Substitutions in a minibinder against molybdenum cofactor guanylyltransferase

The starting design is a 63-residue minibinder with two helices and two strands. It has no reliably predicted position on its target, molybdenum cofactor guanylyltransferase from an unclassified Cellvibrio. All structures and binding effects described here are computed rather than measured.

Target sequence: MEKAIAVVLAGGRSSRMGGQPKCLCSLGEERIIDSLLSRLTPQVDEILLNIAPDSTLAEDIFRHPTHRPAHISVVKDLYSPFSGPLAGIASSMQYLRVANSAVNWLLSVASDTPFIPTDLYSRFLQATTLHNNHVYVAKHNHQQQYVFALWNISLLPQLDAILRSTKKYRMQDILRLLQAVTVDFSNSEENAFFNVNTPQDLIAAHSISAQYKDPSDLPRYR

Starting design: MTKKEKKQIKQLKKAIKFYNGLDDNLIKLYGDKYATFLVIRFSDGTVLASIKVVPKEELEKLR

Predicted complex (target, then binder):
Amino acid sequence: MEKAIAVVLAGGRSSRMGGQPKCLCSLGEERIIDSLLSRLTPQVDEILLNIAPDSTLAEDIFRHPTHRPAHISVVKDLYSPFSGPLAGIASSMQYLRVANSAVNWLLSVASDTPFIPTDLYSRFLQATTLHNNHVYVAKHNHQQQYVFALWNISLLPQLDAILRSTKKYRMQDILRLLQAVTVDFSNSEENAFFNVNTPQDLIAAHSISAQYKDPSDLPRYR
Amino acid sequence: MTKKEKKQIKQLKKAIKFYNGLDDNLIKLYGDKYATFLVIRFSDGTVLASIKVVPKEELEKLR
């Protein structure tokens, strides 16, 4: 069976809040990254951590070894600084090629999303059996989650060509250009793709996290 | 945190510091000609780290 590999995208300039990386912010008993990894680690065989150059984020993440995966690879962007999530994805594909990994698919996830579905990879993989395509993107409650996508590694030359362009891009335009198939996660929990961008979002995430820790407030399933 | 876990974190810190120092030296000596990758594995109370150094011209053969 093919290895399941995910990249956690933590290398962008928008990854900070109040002078520290967003993913290290507390949700009470754990950090955003701990909640994310607790949900992601059981779904995949290997996690790539995409970080900014000269970052100490890898050390900070693993200072608290709860939910530590058995194998993590640190991948820095190989393109111009602040080239967005596509740079992290393409750099991770370059790593997988150099490592001679026998895989066809790479799952991308955002580092600021503590409550991801526990069936994220399997839902994407199932979509590859129903549709013949090279990229699949998550949709939840009528909104595309542009960073949550499954990428065929054969796309690397196309992604590399885009990133060598001097033109800025939006992920939604890249996904449209590549004719990404939408995978609908609307039957997942309401907060499944909640992302933290502001202090207000962090307050909301604290409340959501507390709901999951109280047995009397069990999440609703559909 | 157990004594085993504290040892693993200390090994990880050393590996990351070494990796960053190697990357800086490559930039100083050869400019932006190399890509580096850090691979970390946790096995049986140890941290195994390896660094891959690849000429960027090999990556450009994708075009």
């Amino acid at each position: 069976m093919e290895k399941a590999i995910a990249v956690v995208l933590a290398g962008g300039r928008s990854s900070r809040m109040g002078g520290q990386p967003k993913c290290l912010c507390s949700l009470g008993e754990e950090r955003i990254i701990d909640s994310l990894l607790s949900r992601l680690t059981p779904q995949v065989d290997e996690i790539l951590l995409n970080i900014a150059p000269d970052s100490t984020l890898a050390e900070d993440i693993f200072r608290h070894p709860t939910h530590r995966p058995a194998h993590i690879s640190v991948v820095k962007d190989l393109y111009s600084p602040f080239s967005g999530p596509l740079a992290g994805i393409a750099s991770s594909m370059q790593y997988l090629r150099v490592a001679n990994s026998a895989v066809n698919w790479l799952l991308s996830v955002a580092s600021d999303t503590p409550f991801i579905p526990t069936d994220l990879y399997s839902r994407f993989l199932q979509a590859t059996t129903l549709h013949n395509n090279h990229v699949y993107v998550a949709k939840h409650n009528h909104q595309q989650q542009y960073v949550f996508a499954l990428w065929n590694i054969s796309l690397l030359p196309q992604l590399d060509a885009i990133l060598r362009s001097t033109k800025k891009y939006r992920m939604q335009d890249i996904l449209r250009l590549l004719q990404a198939v939408t995978v609908d996660f609307s039957n997942s929990e309401e907060n499944a793709f909640f992302n933290v961008n502001t202090p207000q979002d962090l307050i909301a995430a604290h409340s959501i996290s507390a709901q999951y820790k109280d047995p009397s407030d069990l999440p609703r399933y559909r | 945190m157990t004594k085993k876990e504290k040892k693993q974190i200390k090994q990880l810190k050393k590996a990351i510091k070494f990796y960053n120092g190697l990357d800086d030296n490559l930039i100083k000596l050869y400019g932006d000609k190399y890509a580096t990758f850090l691979v970390i594995r946790f096995s049986d109370g140890t941290v195994l780290a390896s660094i891959k150094v690849v000429p960027k011209e090999e990556l450009e053969k994708l075009r």

Each trial alters the best design so far and is compared with it. Residues belong to the binder unless marked as the target's.

Trial 1. Are I to T at position 9 (first helix) and R to A at position 41 (first strand) together deleterious to binding? Neither original residue has a known target partner. Result: Yes, they are predicted to be deleterious. The variant also lacks a reliable placement, so contacts cannot explain why.

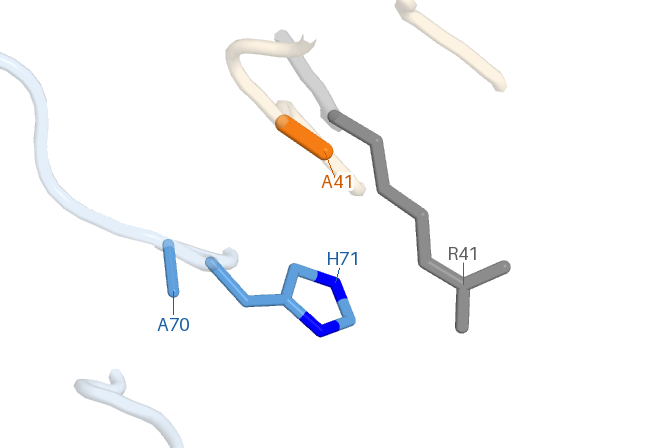
R to A at position 41 near target A70 and H71, with the old side chain gray, the new one orange and target residues blue. Each close-up shows one of several predicted models, with close polar atoms joined by dashes; some don't hold up in repeat predictions, and the text doesn't count them.

Trial 2. How would you describe the impact of I to T at position 9 with F to I at position 42 (first strand), both without established contacts? Result: Negative, most likely. The prediction does not separate the two effects.

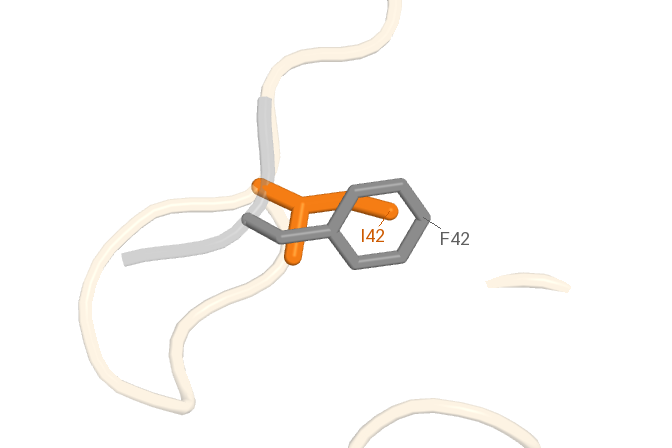
F to I at position 42, old binder overlaid on the new pose, with no target residue nearby.

Trial 3. Does D to F at position 24, replacing a first-helix acid with no assigned partner, undermine binding? Result: Yes, it undermines predicted binding. A charge gives way to a hydrophobic ring, but what that ring faces is uncertain.

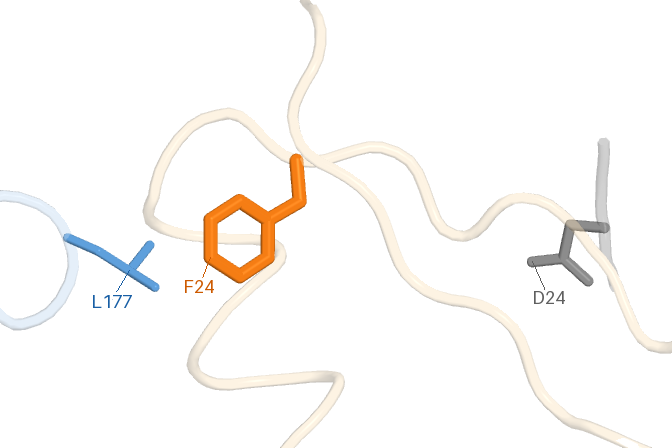
D to F at position 24, overlaid near target L177.

Trial 4. What does F to I at position 42 do alone, with the ring's contacts undefined? Result: It weakens predicted binding. Isoleucine generally suits strands, so the ring's size or shape may be what is missed.

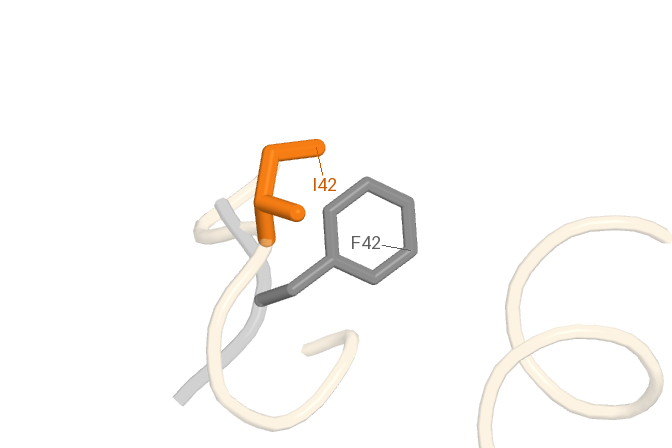
F to I at position 42 in overlay, with no target residue close enough to draw.

Trial 5. True or false: R to F at position 41, where arginine has no settled contact, would cost some binding. Result: True, binding is predicted to fall. No dependable interface emerges to supply a reason.

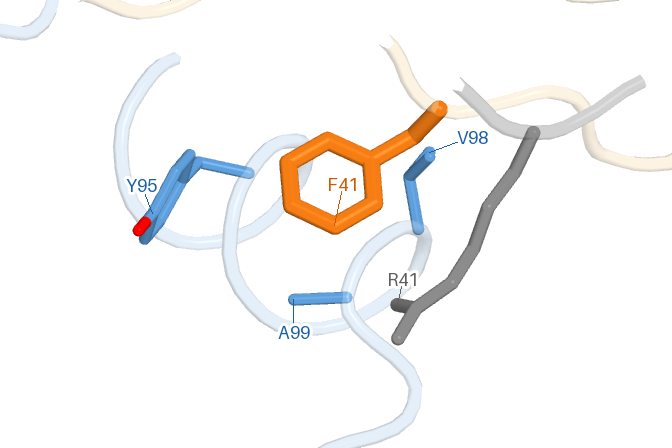
R to F at position 41, overlaid near target Y95, V98 and A99.

Trial 6. Are L to I at position 12 (first helix) and L to D at position 59 (second helix) deleterious? Neither leucine has a defined partner. Result: Yes, the pair is computed to be deleterious. Contacts remain unclear, though both replacements favor helices less than leucine does, which may contribute.

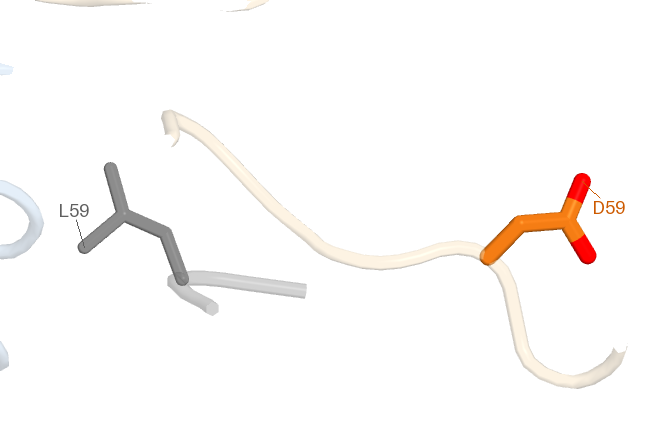
L to D at position 59 in overlay, with no target residue nearby.

Trial 7. How would you describe the impact of R to F at position 63, the terminal loop residue, whose partners are undetermined? Result: Negative, according to the prediction. A positive side chain disappears, but the pose is too uncertain to identify a lost interaction.

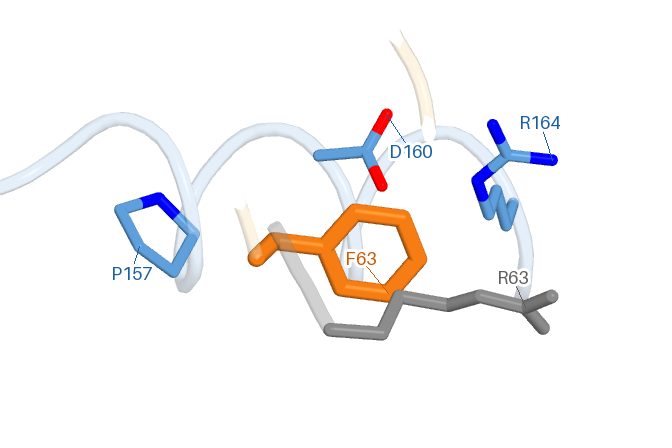
R to F at position 63, with target P157, D160 and R164.

Trial 8. Do K to F at position 52 (second strand) and E to Y at position 60 (second helix) undermine binding? Neither charged residue has established contacts. Result: Yes, they undermine modelled binding. The added rings do not settle the binder, and neither can be blamed individually.

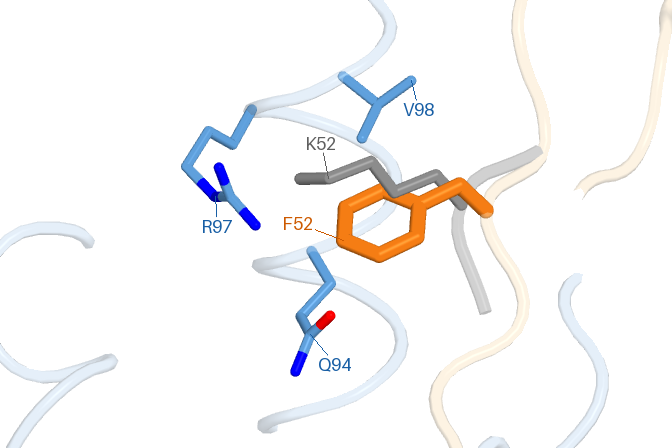
K to F at position 52, overlaid near target Q94, R97 and V98.

Trial 9. What does R to I at position 41 do to binding, with arginine's partners unknown? Result: It is expected to weaken binding. A branched hydrophobic side chain loses ground here, as the aromatic one does, with no trustworthy contacts to explain it.

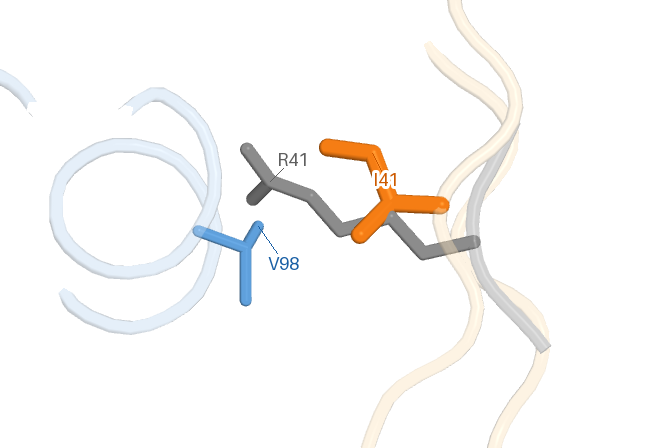
R to I at position 41, overlaid near target V98.

Trial 10. True or false: V to P at position 39 with R to K at position 41, both first-strand sites with unresolved contacts, would cost binding. Result: True, some predicted binding is lost. Placement stays uncertain, but proline lacks a backbone NH and may disturb strand pairing.

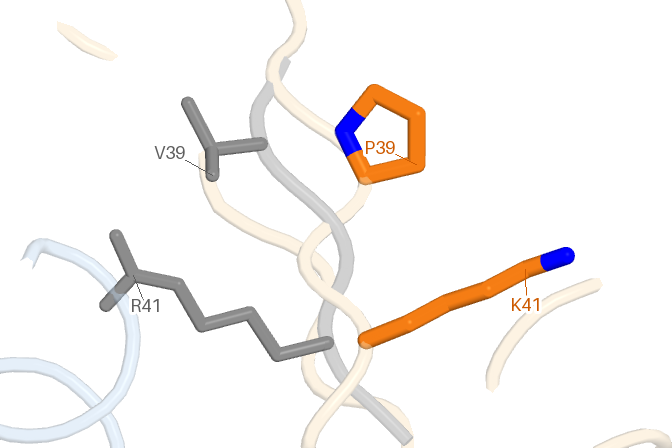
V to P at position 39 and R to K at position 41 in overlay, with no target residue nearby.

Trial 11. Are L to V at position 12 and N to W at position 20 deleterious? Both lie in the first helix, without assigned partners. Result: Yes, deleterious in the model. There are no firm contacts to interpret, although valine's low helix preference could play a part.

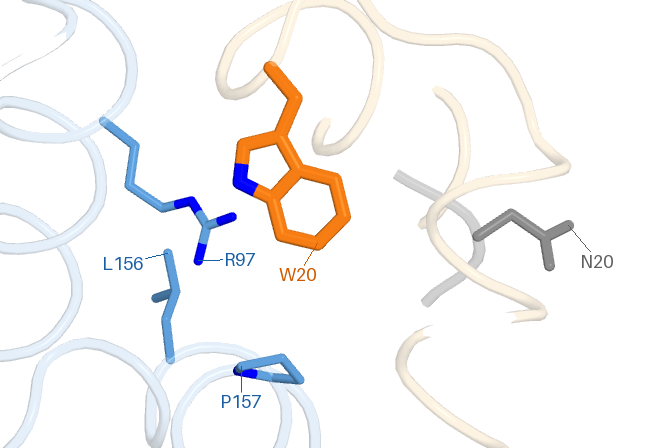
N to W at position 20, overlaid near target R97, L156 and P157.

Trial 12. How would you describe the impact of L to I at position 38 with R to H at position 41, first-strand residues whose contacts are undefined? Result: Negative, most likely. The predicted pose is again too doubtful to say why, and the starting design remains the best design so far.

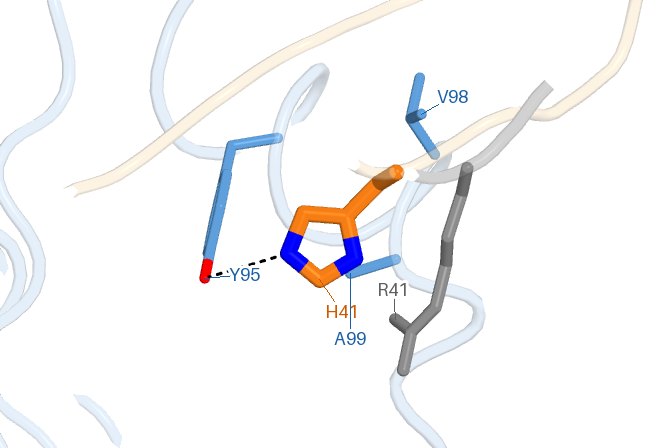
R to H at position 41, overlaid near target Y95, V98 and A99.

Trial 13. Do I to T at position 9 and I to L at position 40 (first strand) undermine binding? Neither isoleucine has established contacts. Result: No, predicted binding improves greatly, and both substitutions are carried forward. The binder now takes a definite position, with T9 hydrogen-bonded to target R68. L40 rests against target F62 and I72 and makes a backbone-to-backbone hydrogen bond with the latter. Leucine's shape may fit this hydrophobic patch and let binder and target strands pair. T9 also appears in two losing variants, which hints that L40 matters, but neither substitution is tested alone.

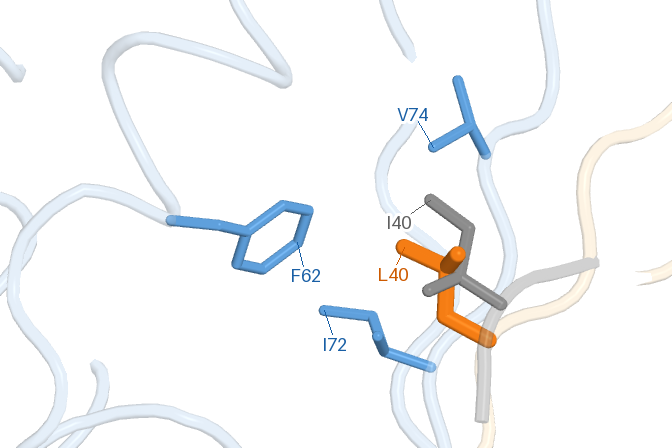
I to L at position 40, with target F62, I72 and V74.

Trial 14. What do L to V at position 38 and F to E at position 42 do to binding? L38 touches target V74, and F42 lies against target R68, A70 and I72. Their backbones hydrogen-bond to those of target V74 and A70, respectively. Result: They sharply weaken predicted binding, and the defined pose is lost. Shortening one hydrophobic side chain and replacing another with an acid probably removes packing that supports the strand pairing, though their shares are unknown.

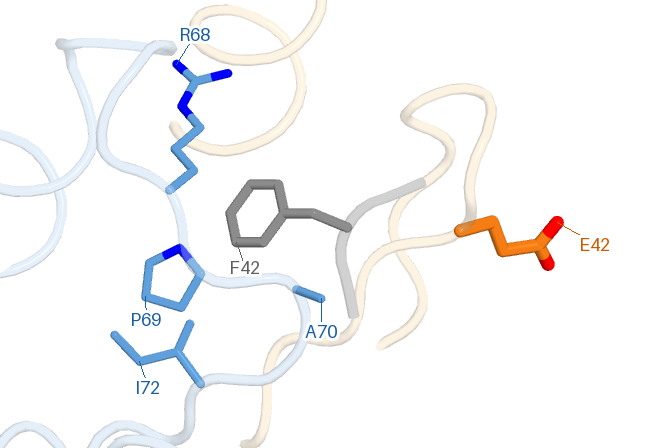
F to E at position 42, laid onto the earlier pose beside target R68, P69, A70 and I72.

Trial 15. True or false: F to Y at position 37, whose first-strand ring contacts target V75, L78, Y95 and V98, would cost binding. Result: False; predicted binding is about the same, and F37 is kept. Y37 retains only target V75 and Y95. Elsewhere, Q8 and T9 lose hydrogen bonds to target R68, and V39 leaves target Y95. Meanwhile E5 gains packing and a hydrogen bond with target H67, and Q8 bonds to the backbone of target T66. These gains and losses plausibly cancel.

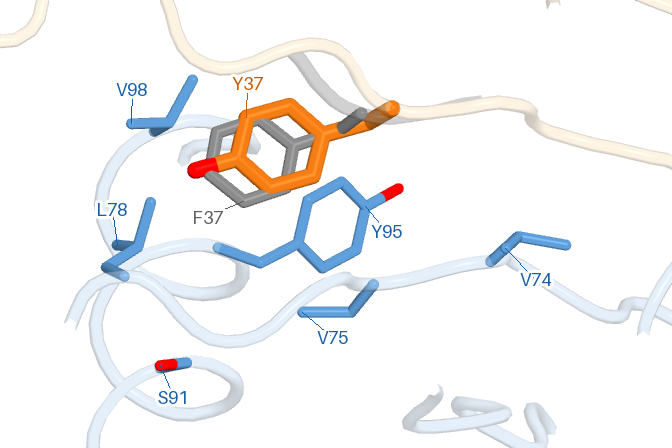
F to Y at position 37, with target V75, L78, Y95 and V98 among its neighbors.

Trial 16. Is A to S at position 35 deleterious? This first-strand alanine only grazes target L78. Result: Yes, it is predicted to be deleterious. Serine makes the same glancing contact, and the backbone of E58 gains a hydrogen bond to target R97. The contacts do not explain the decline, though a hydroxyl may be poorly suited beside leucine.

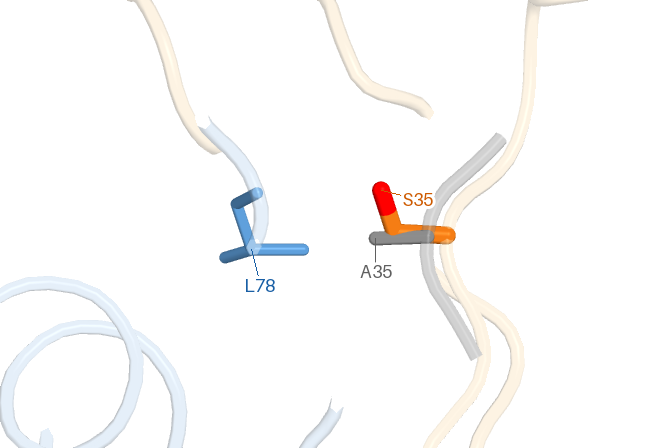
A to S at position 35, with target L78.

Trial 17. How would you describe the impact of L to F at position 38 with R to K at position 41? L38 meets target V74 through packing and a backbone hydrogen bond, while R41 leans on target H71 and sits near the like charge of target K3. Result: Strongly negative in the prediction, with no reliable pose left. The bulkier ring may crowd the paired strands, but lysine's contribution cannot be excluded.

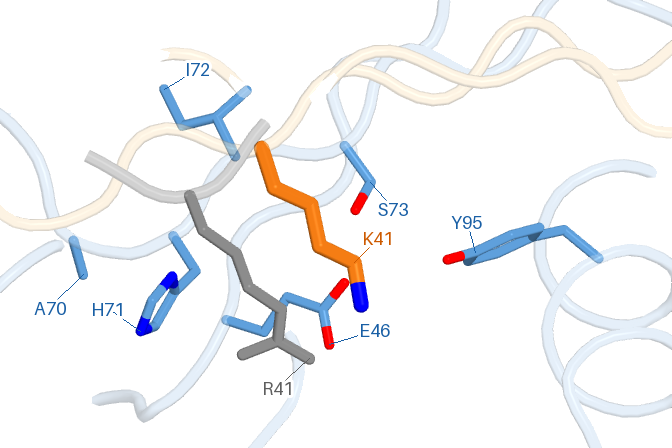
R to K at position 41, with target E46, A70, H71, I72, S73 and Y95.

Trial 18. Does V to H at position 39, where valine touches target Y95, undermine what the best design so far already does well? Result: No, it builds on it: predicted binding improves, and H39 is kept. Histidine both packs against target H71 and hydrogen-bonds to it, suggesting that a polar ring suits this spot. R41 also loses its closeness to target K3, possibly easing repulsion, while K52 gives up contact with target Y95.

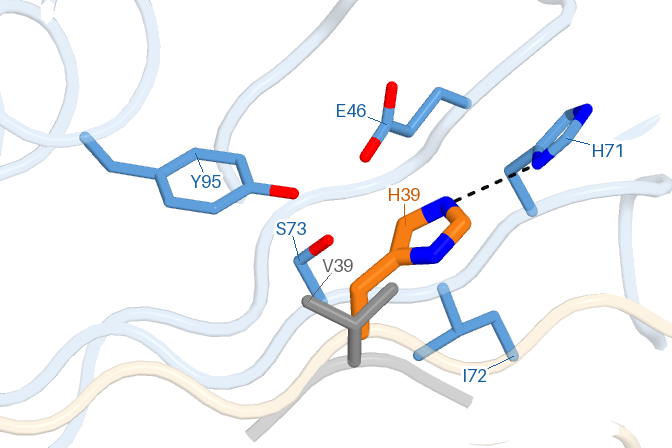
V to H at position 39, with target E46, H71, I72, S73 and Y95.

The best design overall carries T9, H39 and L40. It has a confidently modelled interface and is predicted to bind far better than the starting design.

Final design: MTKKEKKQTKQLKKAIKFYNGLDDNLIKLYGDKYATFLHLRFSDGTVLASIKVVPKEELEKLR

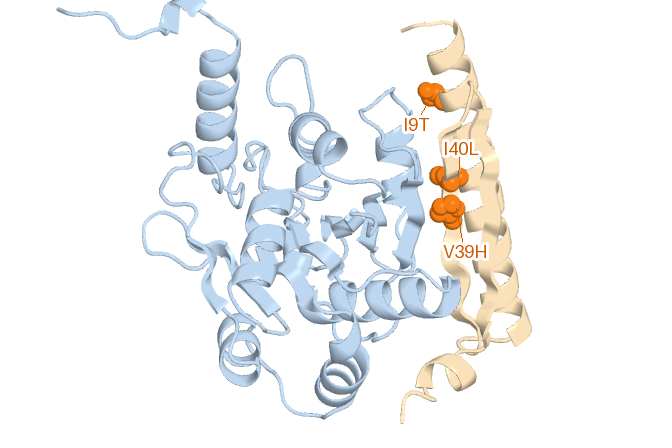
The final complex, with the target pale blue, the binder pale orange and side chains that differ from the start as orange spheres.

Against this target, the predictions favor a binder strand whose positions 38, 40 and 42 pair through the backbone with target V74, I72 and A70. The preferred side chains are leucine at 38 and 40, phenylalanine at 42, and histidine at 39 with arginine at 41 against target H71. Position 37 accepts phenylalanine or tyrosine beside target V75 and Y95.

Other contacts surround this strand, though most are not tested individually. Hydrophobic L12 and I16 cover target F62, N20 hydrogen-bonds to target E59, and K52 and V54 meet target V98. L59 and L62 lie against target Q94 and R97, respectively. Charged D23, E60 and R63 form salt bridges with target K76, R164 and D160. The T9 hydrogen bond and L40 packing seen earlier are not among the final contacts, so those roles are less certain.

The predictions argue against serine at 35 and against the paired substitutions at 38 and 42 or at 38 and 41, which undo the pose. Trading charged residues for aromatic ones is also disfavored, although that evidence comes only from designs with no dependable placement.